Student: The target is a DUF3006 domain-containing protein from Clostridia.

Target sequence: MPIIDRFEGDIAIWEGGSAPRTQLPMAAREGDVLALDEDGQYYIDLEATQARRQEMASRLHSLFQRTAKN

Starting nanobody sequence: QVKLEESGGGLVQAGGSLRLSCAASGRISSIFFVGWFRQTPGKERELVAAIIWEDGTTHYADSVKGRFTISRDNAKSTVYLQMNSLKPEDTAVYYCAALSAVTGRLYWGPGTQVTVSS

Structure prediction before any mutation:
């Protein structure tokens, strides 16, 4: 799953890949999940992006719950 | 990958203060939060303070609220834990950890001992 890790100049980088910003939606940001349409063009998978952010927030809450009481 | 290095641990009297530092270096990928965990022998690591990297929002375990403060130095990729009004129960190995938003893994420092004597 291409998750934008960082930008180095005009190049977006993720695990196992990269693409120029010109090949990405203008709104693309670090942490966005990219997908390819039928024409091979990148778009931001908004549902996957939101689900991942919720998963990370849930991870943080769970970590505090494990330490709430001994 | 990201590399974390803690410093500032040591021996301190009950009621005293100590400041831990966590310096991040190496490949800094998308970090969701940086946190301080602590561990006593025979128990699991507990998260005591966390700072969300994107917006600086802080979170604390009830056991340390009002006594511990997590902060970051935006210029140096360094996270601090100010520990005030220390109690013997705070004695533990303190670990800095970062959660990667990309891999979903926690990356740990080697830990620093904090000992609070009565």
């Amino acid at each position: 799953m291409p998750i934008i890790d960082r930008f180095e100049g005009d190049i977006a980088i993720w695990e196992g890949g990269s693409a120029p910003r010109t090949q990405l939606p203008m709104a693309a940001r670090e942490g966005d999940v990219l997908a390819l349409d039928e024409d091979g063009q990148y778009y931001i998978d908004l549902e996957a992006t939101q689900a991942r952010r919720q998963e990370m927030a849930s991870r943080l809450h769970s970590l505090f719950q494990r330490t709430a009481k001994n | 990958q990201v590399k974390l290095e803690e410093s500032g641990g040591g021996l301190v009297q009950a009621g005293g203060s100590l400041r831990l530092s966590c310096a991040a270096s190496g490949r800094i990928s998308s970090i969701f939060f940086v946190g301080w965990f602590r561990q006593t022998p025979g128990k699991e690591r507990e998260l005591v303070a966390a700072i969300i990297w994107e917006d600086g929002t802080t979170h604390y375990a009830d056991s340390v609220k009002g006594r511990f403060t997590i902060s970051r130095d935006n210029a140096k990729s360094t996270v601090y834990l100010q520990m005030n009004s220390l109690k013997p129960e705070d004695t533990a190995v303190y670990y800095c950890a970062a959660l990667s938003a990309v891999t979903g893994r926690l990356y740990w420092g080697p830990g620093t001992q904090v000992t609070v004597s009565s």

Tutor: All structures and effects on binding here are computed predictions, not laboratory measurements.

Student: What does Ser30Thr do in the binder's CDR1?

Tutor: Predicted affinity stays about the same, so the starting design remains the current lead. Serine hydrogen-bonds to the backbone of target Asp5. Threonine adds further bonds to Asp5 and touches target Glu30, and salt bridges form elsewhere, but these extra contacts bring no clear gain.

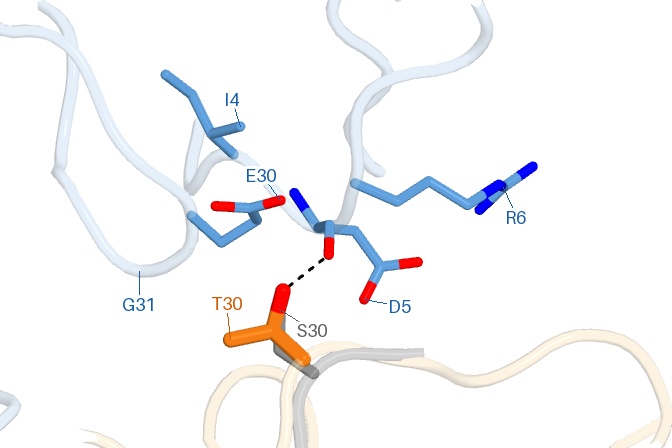
Ser30Thr near target Asp5 and Glu30, with the old side chain gray, the new one orange and target residues blue. Throughout, dashed lines are the polar contacts of just the one model drawn; some don't hold up in repeat predictions, and the text doesn't count them.

Student: And Phe32Leu, in the same loop?

Tutor: It is predicted to impair binding and is dropped. The phenylalanine ring rests on Met56 and Ala57 in a target helix. With leucine, the binder cannot be placed reliably, so the new contacts are unknown.

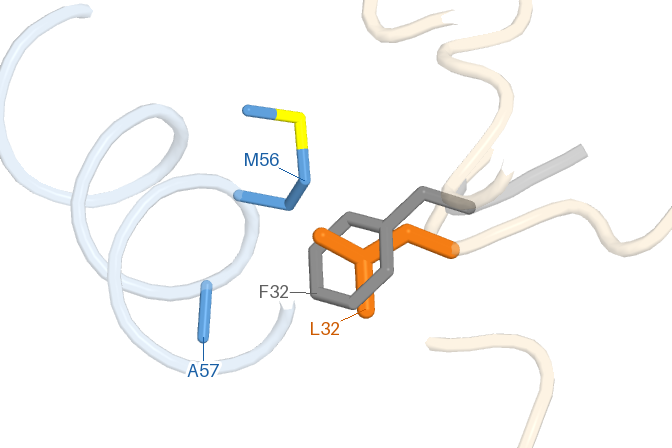
Phe32Leu beside target Met56 and Ala57.

Student: What about Arg27Ser, also in CDR1?

Tutor: Computed binding hardly moves, and arginine stays. It lies against target Arg6 despite their shared positive charge, whereas serine only grazes target Asp5 and Arg6. Losing the repulsion may offset losing the contact.

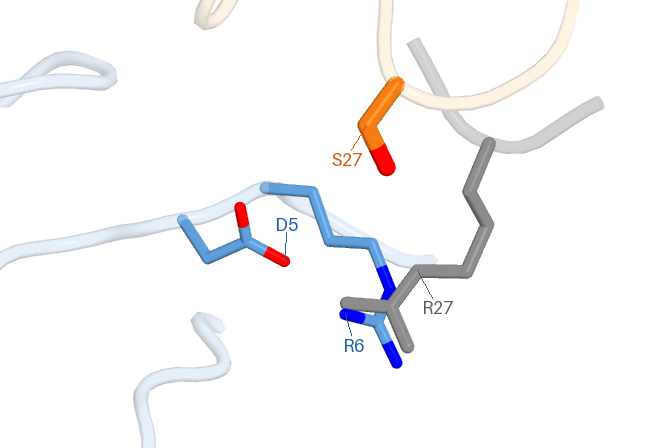
Arg27Ser near target Asp5 and Arg6, with the old binder overlaid on the new pose.

Student: How does His59Leu fare in CDR2?

Tutor: It leaves predicted affinity essentially unchanged and is not kept. Leucine covers target Leu60 and Phe64 just as histidine does, and binder Ile52 also reaches Leu60. Either side chain seems adequate against this hydrophobic patch.

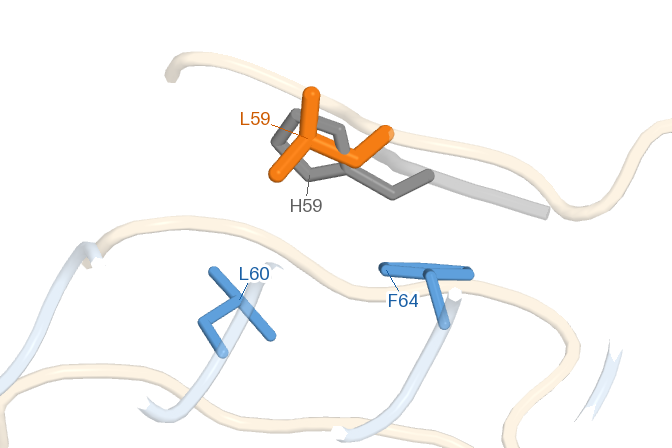
His59Leu beside target Leu60 and Phe64.

Student: What happens with Phe32Tyr?

Tutor: The complex is predicted to be about as stable as before, so phenylalanine stays. Tyrosine preserves the contacts with target Met56 and Ala57 and extends to Leu60. The site appears to accept a hydroxyl on the aromatic ring without rewarding it.

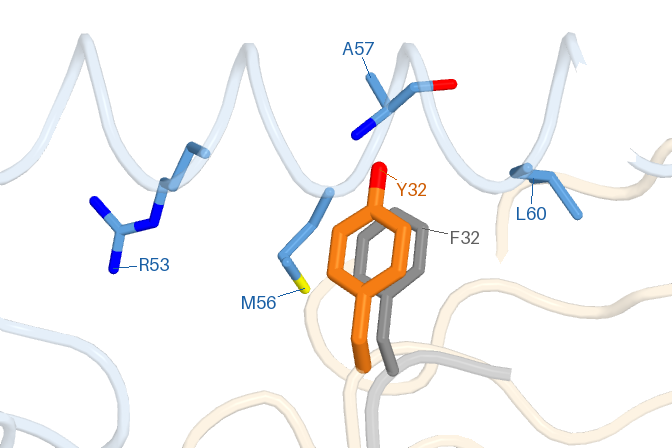
Phe32Tyr among target Arg53, Met56, Ala57 and Leu60.

Student: What comes of Ser29Gly + Ser30Leu in CDR1?

Tutor: This step is predicted to improve binding and becomes the current lead. Binder position 29 only brushes target Asp5, before and after. Leu30 bonds to Asp5 through its own backbone and lies against target Asp5 and Glu30, while binder Arg27 gains a salt bridge to target Glu8. The loop may sit better along the target strand, though neither edit can take the credit alone.

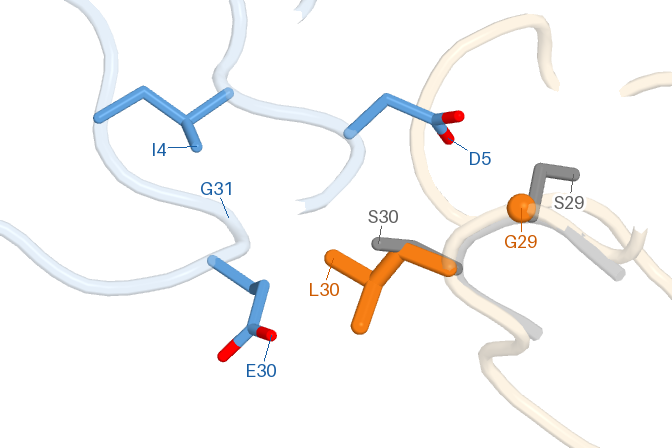
Ser29Gly + Ser30Leu near target Ile4, Asp5, Glu30 and Gly31.

Student: What does Gly104Tyr do in CDR3?

Tutor: Computed binding goes down, so glycine stays. Tyrosine keeps the backbone hydrogen bond to target Arg59, bonds to target Arg52 and touches its neighbours Glu55 and Met56. Binder His59, however, loses contact with target Leu60. The bulky ring may shift the fit, but the contacts do not clearly explain the decline.

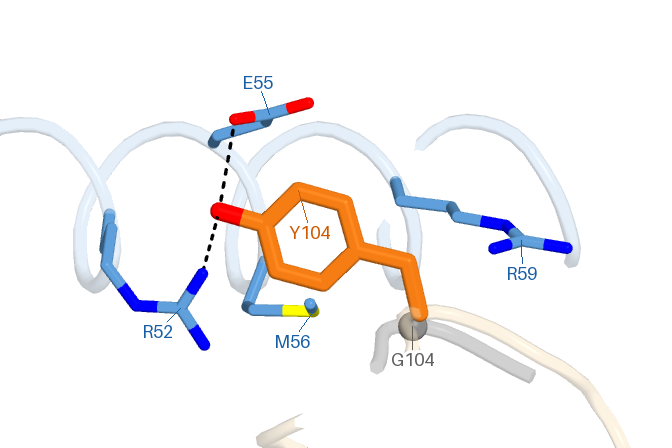
Gly104Tyr among target Arg52, Glu55, Met56 and Arg59.

Student: And Phe32Leu again, on the current lead?

Tutor: Predicted affinity falls, and the edit is discarded. Leucine reaches target Met56 but misses Ala57, and binder Ala101 loses its backbone hydrogen bond to target Arg52. A smaller, branched side chain probably covers this helix less well than a flat ring.

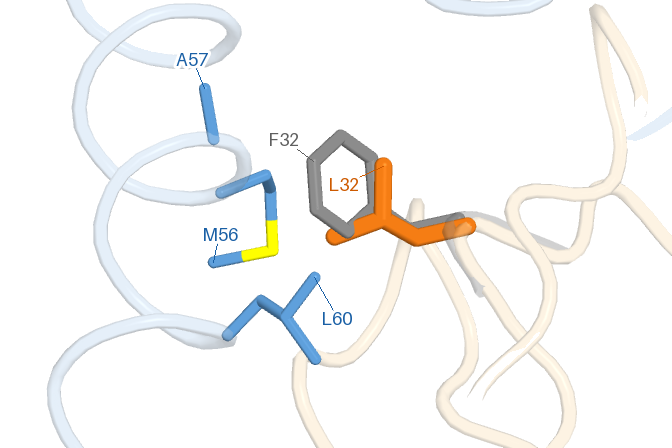
Phe32Leu beside target Met56, Ala57 and Leu60.

Student: What about Gly29His?

Tutor: It makes little difference to computed binding, and glycine is retained. Both residues make only glancing contact with target Asp5. Some contacts shift elsewhere, including loss of binder Arg27's bridge to target Glu8, but position 29 itself looks peripheral.

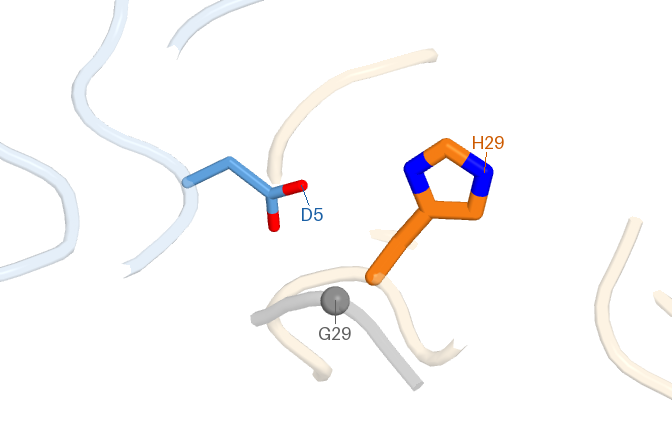
Gly29His near target Asp5.

Student: How does Ala50Leu + Ala101Arg turn out?

Tutor: The pair is predicted to destabilize the complex severely and is dropped. In the current lead, CDR2's Ala50 sits against target Phe64, and the backbone of CDR3's Ala101 bonds to target Arg52. The edited binder has no dependable placement. Leucine might crowd the interface, or arginine might be repelled by the target's arginines, but this step cannot separate the two.

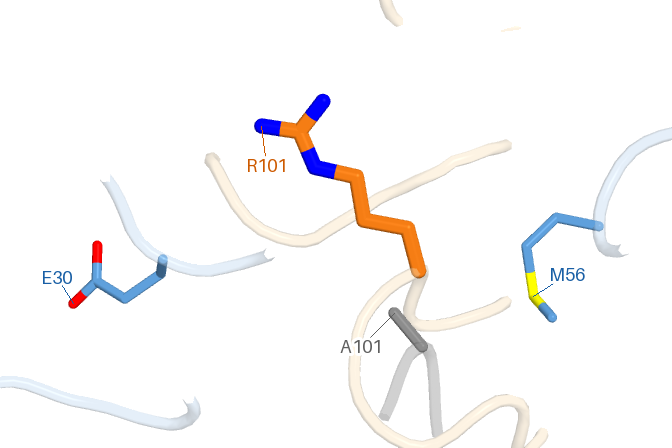
Ala101Arg with target Glu30 and Met56.

Student: And Ser100Phe, in CDR3?

Tutor: Predicted affinity holds steady, and the current lead stands. Serine scarcely reaches target Met56, and phenylalanine finds no lasting partner. An added hydrophobic ring presumably offers little unless it meets the target.

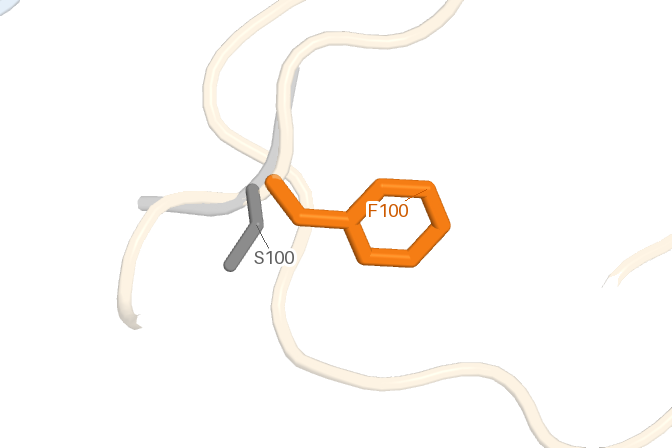
Ser100Phe, with no target residue close enough to be drawn.

Student: What is the effect of His59Asn + Val102Asp?

Tutor: Computed binding goes down sharply, so neither edit is kept. Asn59 still touches target Phe64 but loses Leu60. In CDR3, Val102 nestles against target Ile3 and Asp5, with a backbone bond to target Arg52. Aspartate gives up those contacts and puts a negative charge near target Asp5 and Glu15. Repulsion is a plausible cause, although the asparagine may contribute.

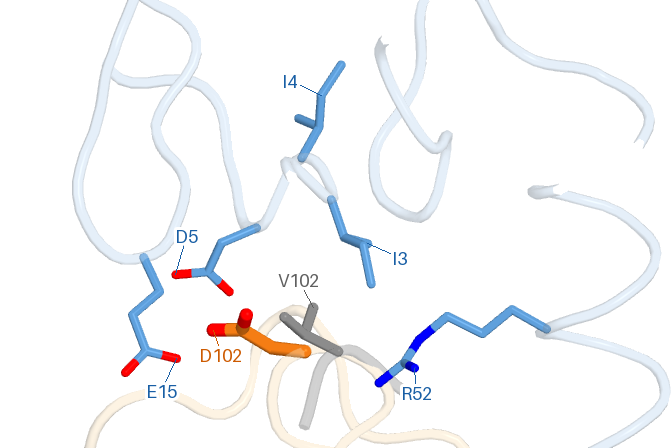
Val102Asp among target Ile3, Asp5, Glu15 and Arg52.

Student: What about Phe32Lys?

Tutor: It is predicted to diminish binding greatly and is rejected. No trustworthy arrangement of the complex emerges. A flexible, charged lysine is probably a poor substitute for the ring over target Met56 and Ala57.

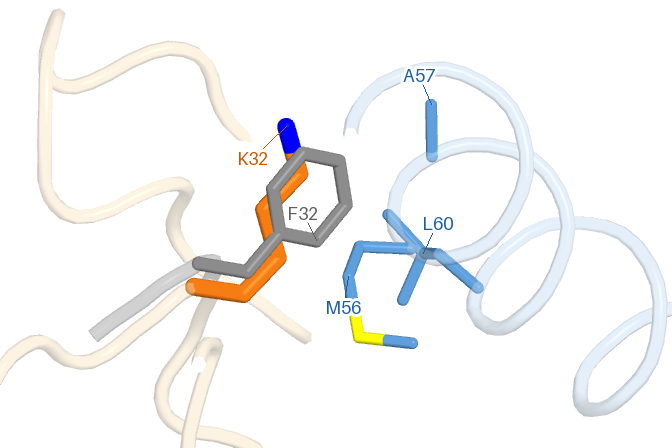
Phe32Lys with target Met56, Ala57 and Leu60.

Student: How does Val102Tyr compare with the current lead?

Tutor: Predicted affinity falls, so valine stays. Tyrosine retains the contact with target Ile3 and the backbone bond to target Arg52, but trades target Asp5 for Glu15. This spot seems better suited to a compact, nonpolar side chain.

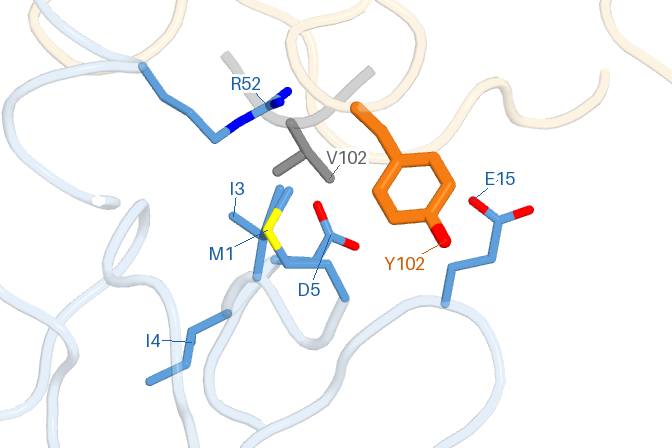
Val102Tyr among target Ile3, Asp5, Glu15 and Arg52.

Student: And Ala101Leu?

Tutor: That edit is predicted to boost binding greatly, and the design becomes the current lead. Leucine keeps alanine's backbone bond to target Arg52 and adds side-chain contact with both Arg52 and Arg53. Arginine has a hydrocarbon stem beneath its charged tip, and covering those stems may explain the gain. Elsewhere, binder Leu99 meets target Met56, and binder Arg27 switches its salt bridge from target Glu8 to Asp5.

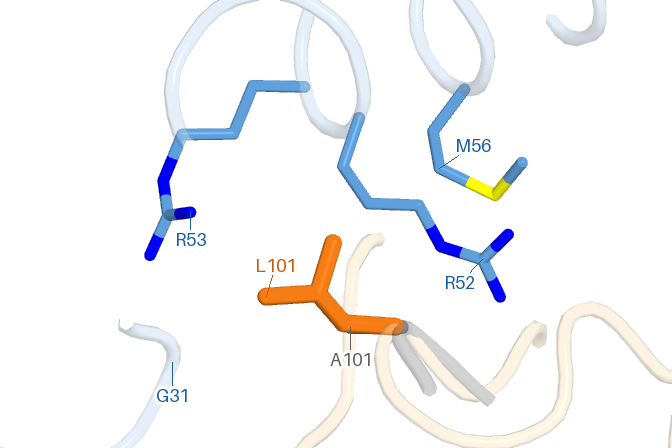
Ala101Leu among target Gly31, Arg52, Arg53 and Met56.

Student: What does Phe32Ile do?

Tutor: It is predicted to impair binding severely and is not carried forward. Isoleucine still touches target Met56 and Ala57. Amid other shifts, though, binder Leu30 loses its backbone bond to target Asp5, and binder Phe37 parts from target Leu63. The ring's shape may help seat the wider interface.

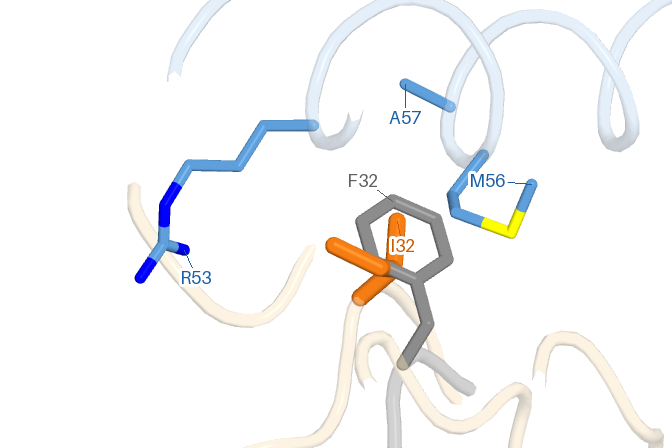
Phe32Ile beside target Arg53, Met56 and Ala57.

Student: What follows from Phe33Tyr + Ala50Thr?

Tutor: Predicted affinity falls steeply, and both edits are dropped. CDR1's Phe33 contacts target Leu60 and Leu63, whereas tyrosine keeps only Leu60. Thr50 touches target Leu60 as well as Phe64, but binder Phe37 and Ala61 lose their contacts with this helix, and Leu30 loses its bond to target Asp5. Both edits bring bulk and a hydroxyl to a hydrophobic surface, so either could be responsible.

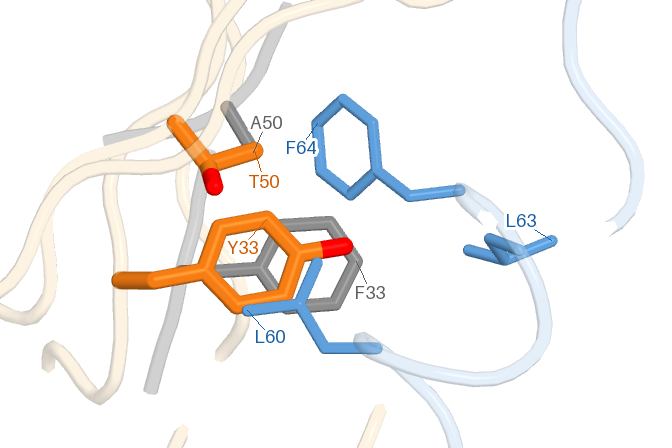
Phe33Tyr + Ala50Thr beside target Leu60, Leu63 and Phe64.

Student: How about Leu30Thr?

Tutor: It is predicted to stabilize the complex and joins the current lead. Threonine gives up leucine's contact with target Glu30 but keeps the bond to target Asp5 and adds hydrogen bonds to the backbone of target Ile4 and Asp5. Binder Phe32 also reaches target Arg53, and framework Glu44 pairs with target Arg66. A small hydroxyl-bearing side chain plausibly suits the exposed strand. Since threonine offered no clear advantage over serine in the starting design, its benefit may depend on the surrounding edits.

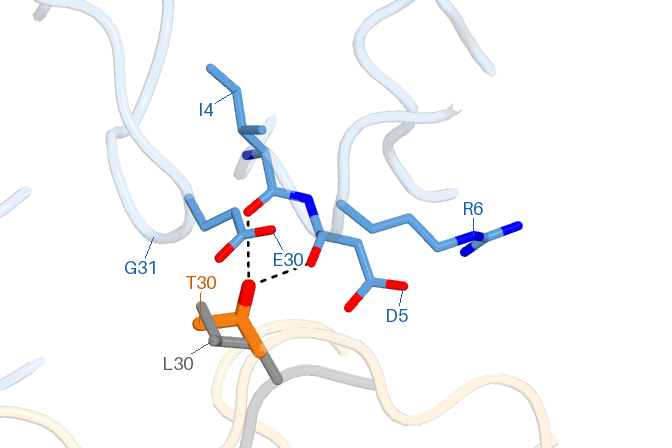
Leu30Thr near target Ile4, Asp5 and Glu30.

Student: And Leu101Glu?

Tutor: Computed binding goes down a long way, so leucine stays. Glutamate keeps the backbone bond to target Arg52 and forms a salt bridge with target Arg53, but loses leucine's close fit against target Gly31, Arg52 and Arg53. Binder Thr30 also loses hydrogen bonds to target Ile4 and Asp5. Pairing charges apparently cannot replace the nonpolar contact here.

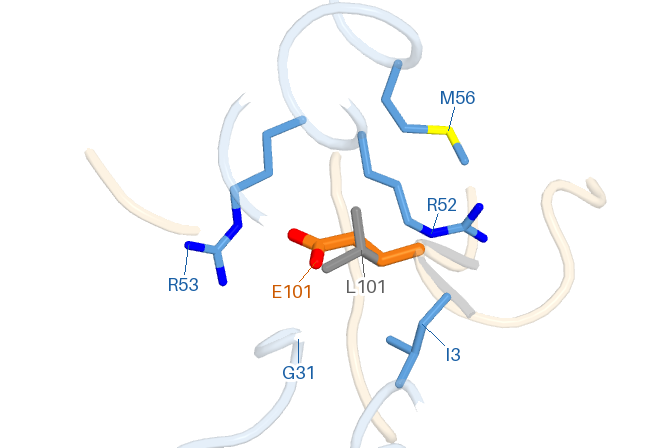
Leu101Glu among target Gly31, Arg52 and Arg53.

Student: Which design comes out best overall?

Tutor: The one carrying Ser29Gly + Ser30Thr + Ala101Leu relative to the start. Its predicted binding is far better, and its interface is modelled with confidence.

Final sequence: QVKLEESGGGLVQAGGSLRLSCAASGRIGTIFFVGWFRQTPGKERELVAAIIWEDGTTHYADSVKGRFTISRDNAKSTVYLQMNSLKPEDTAVYYCAALSLVTGRLYWGPGTQVTVSS

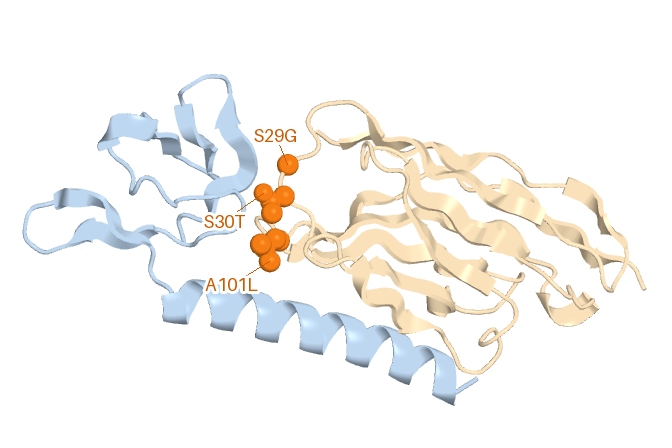
The whole final complex, with the target pale blue, the binder pale orange and side chains that differ from the start as orange spheres.

Student: So what does this target want from a binder?

Tutor: The predictions favor nonpolar cover along the target helix. That means an aromatic ring at binder position 32, phenylalanine or tyrosine, over target Met56 and Ala57, and leucine at 101 against target Arg52 and Arg53. Binder Phe33, Leu47 and Ala50 meet the patch formed by target Leu60, Leu63 and Phe64, where binder position 59 accepts histidine or leucine.

At the target strand, they favor threonine at binder position 30 for hydrogen bonds to the backbone, with a compact valine at 102. Glycine is preferred to tyrosine at 104, while positions 27, 29 and 100 seem indifferent to the single edits tried.

They argue against leucine, isoleucine or lysine at 32, glutamate at 101 and tyrosine at 102. With less certainty, because the edits come in pairs, they also discourage arginine at 101, aspartate at 102, asparagine at 59, and larger or more polar side chains at 33 and 50.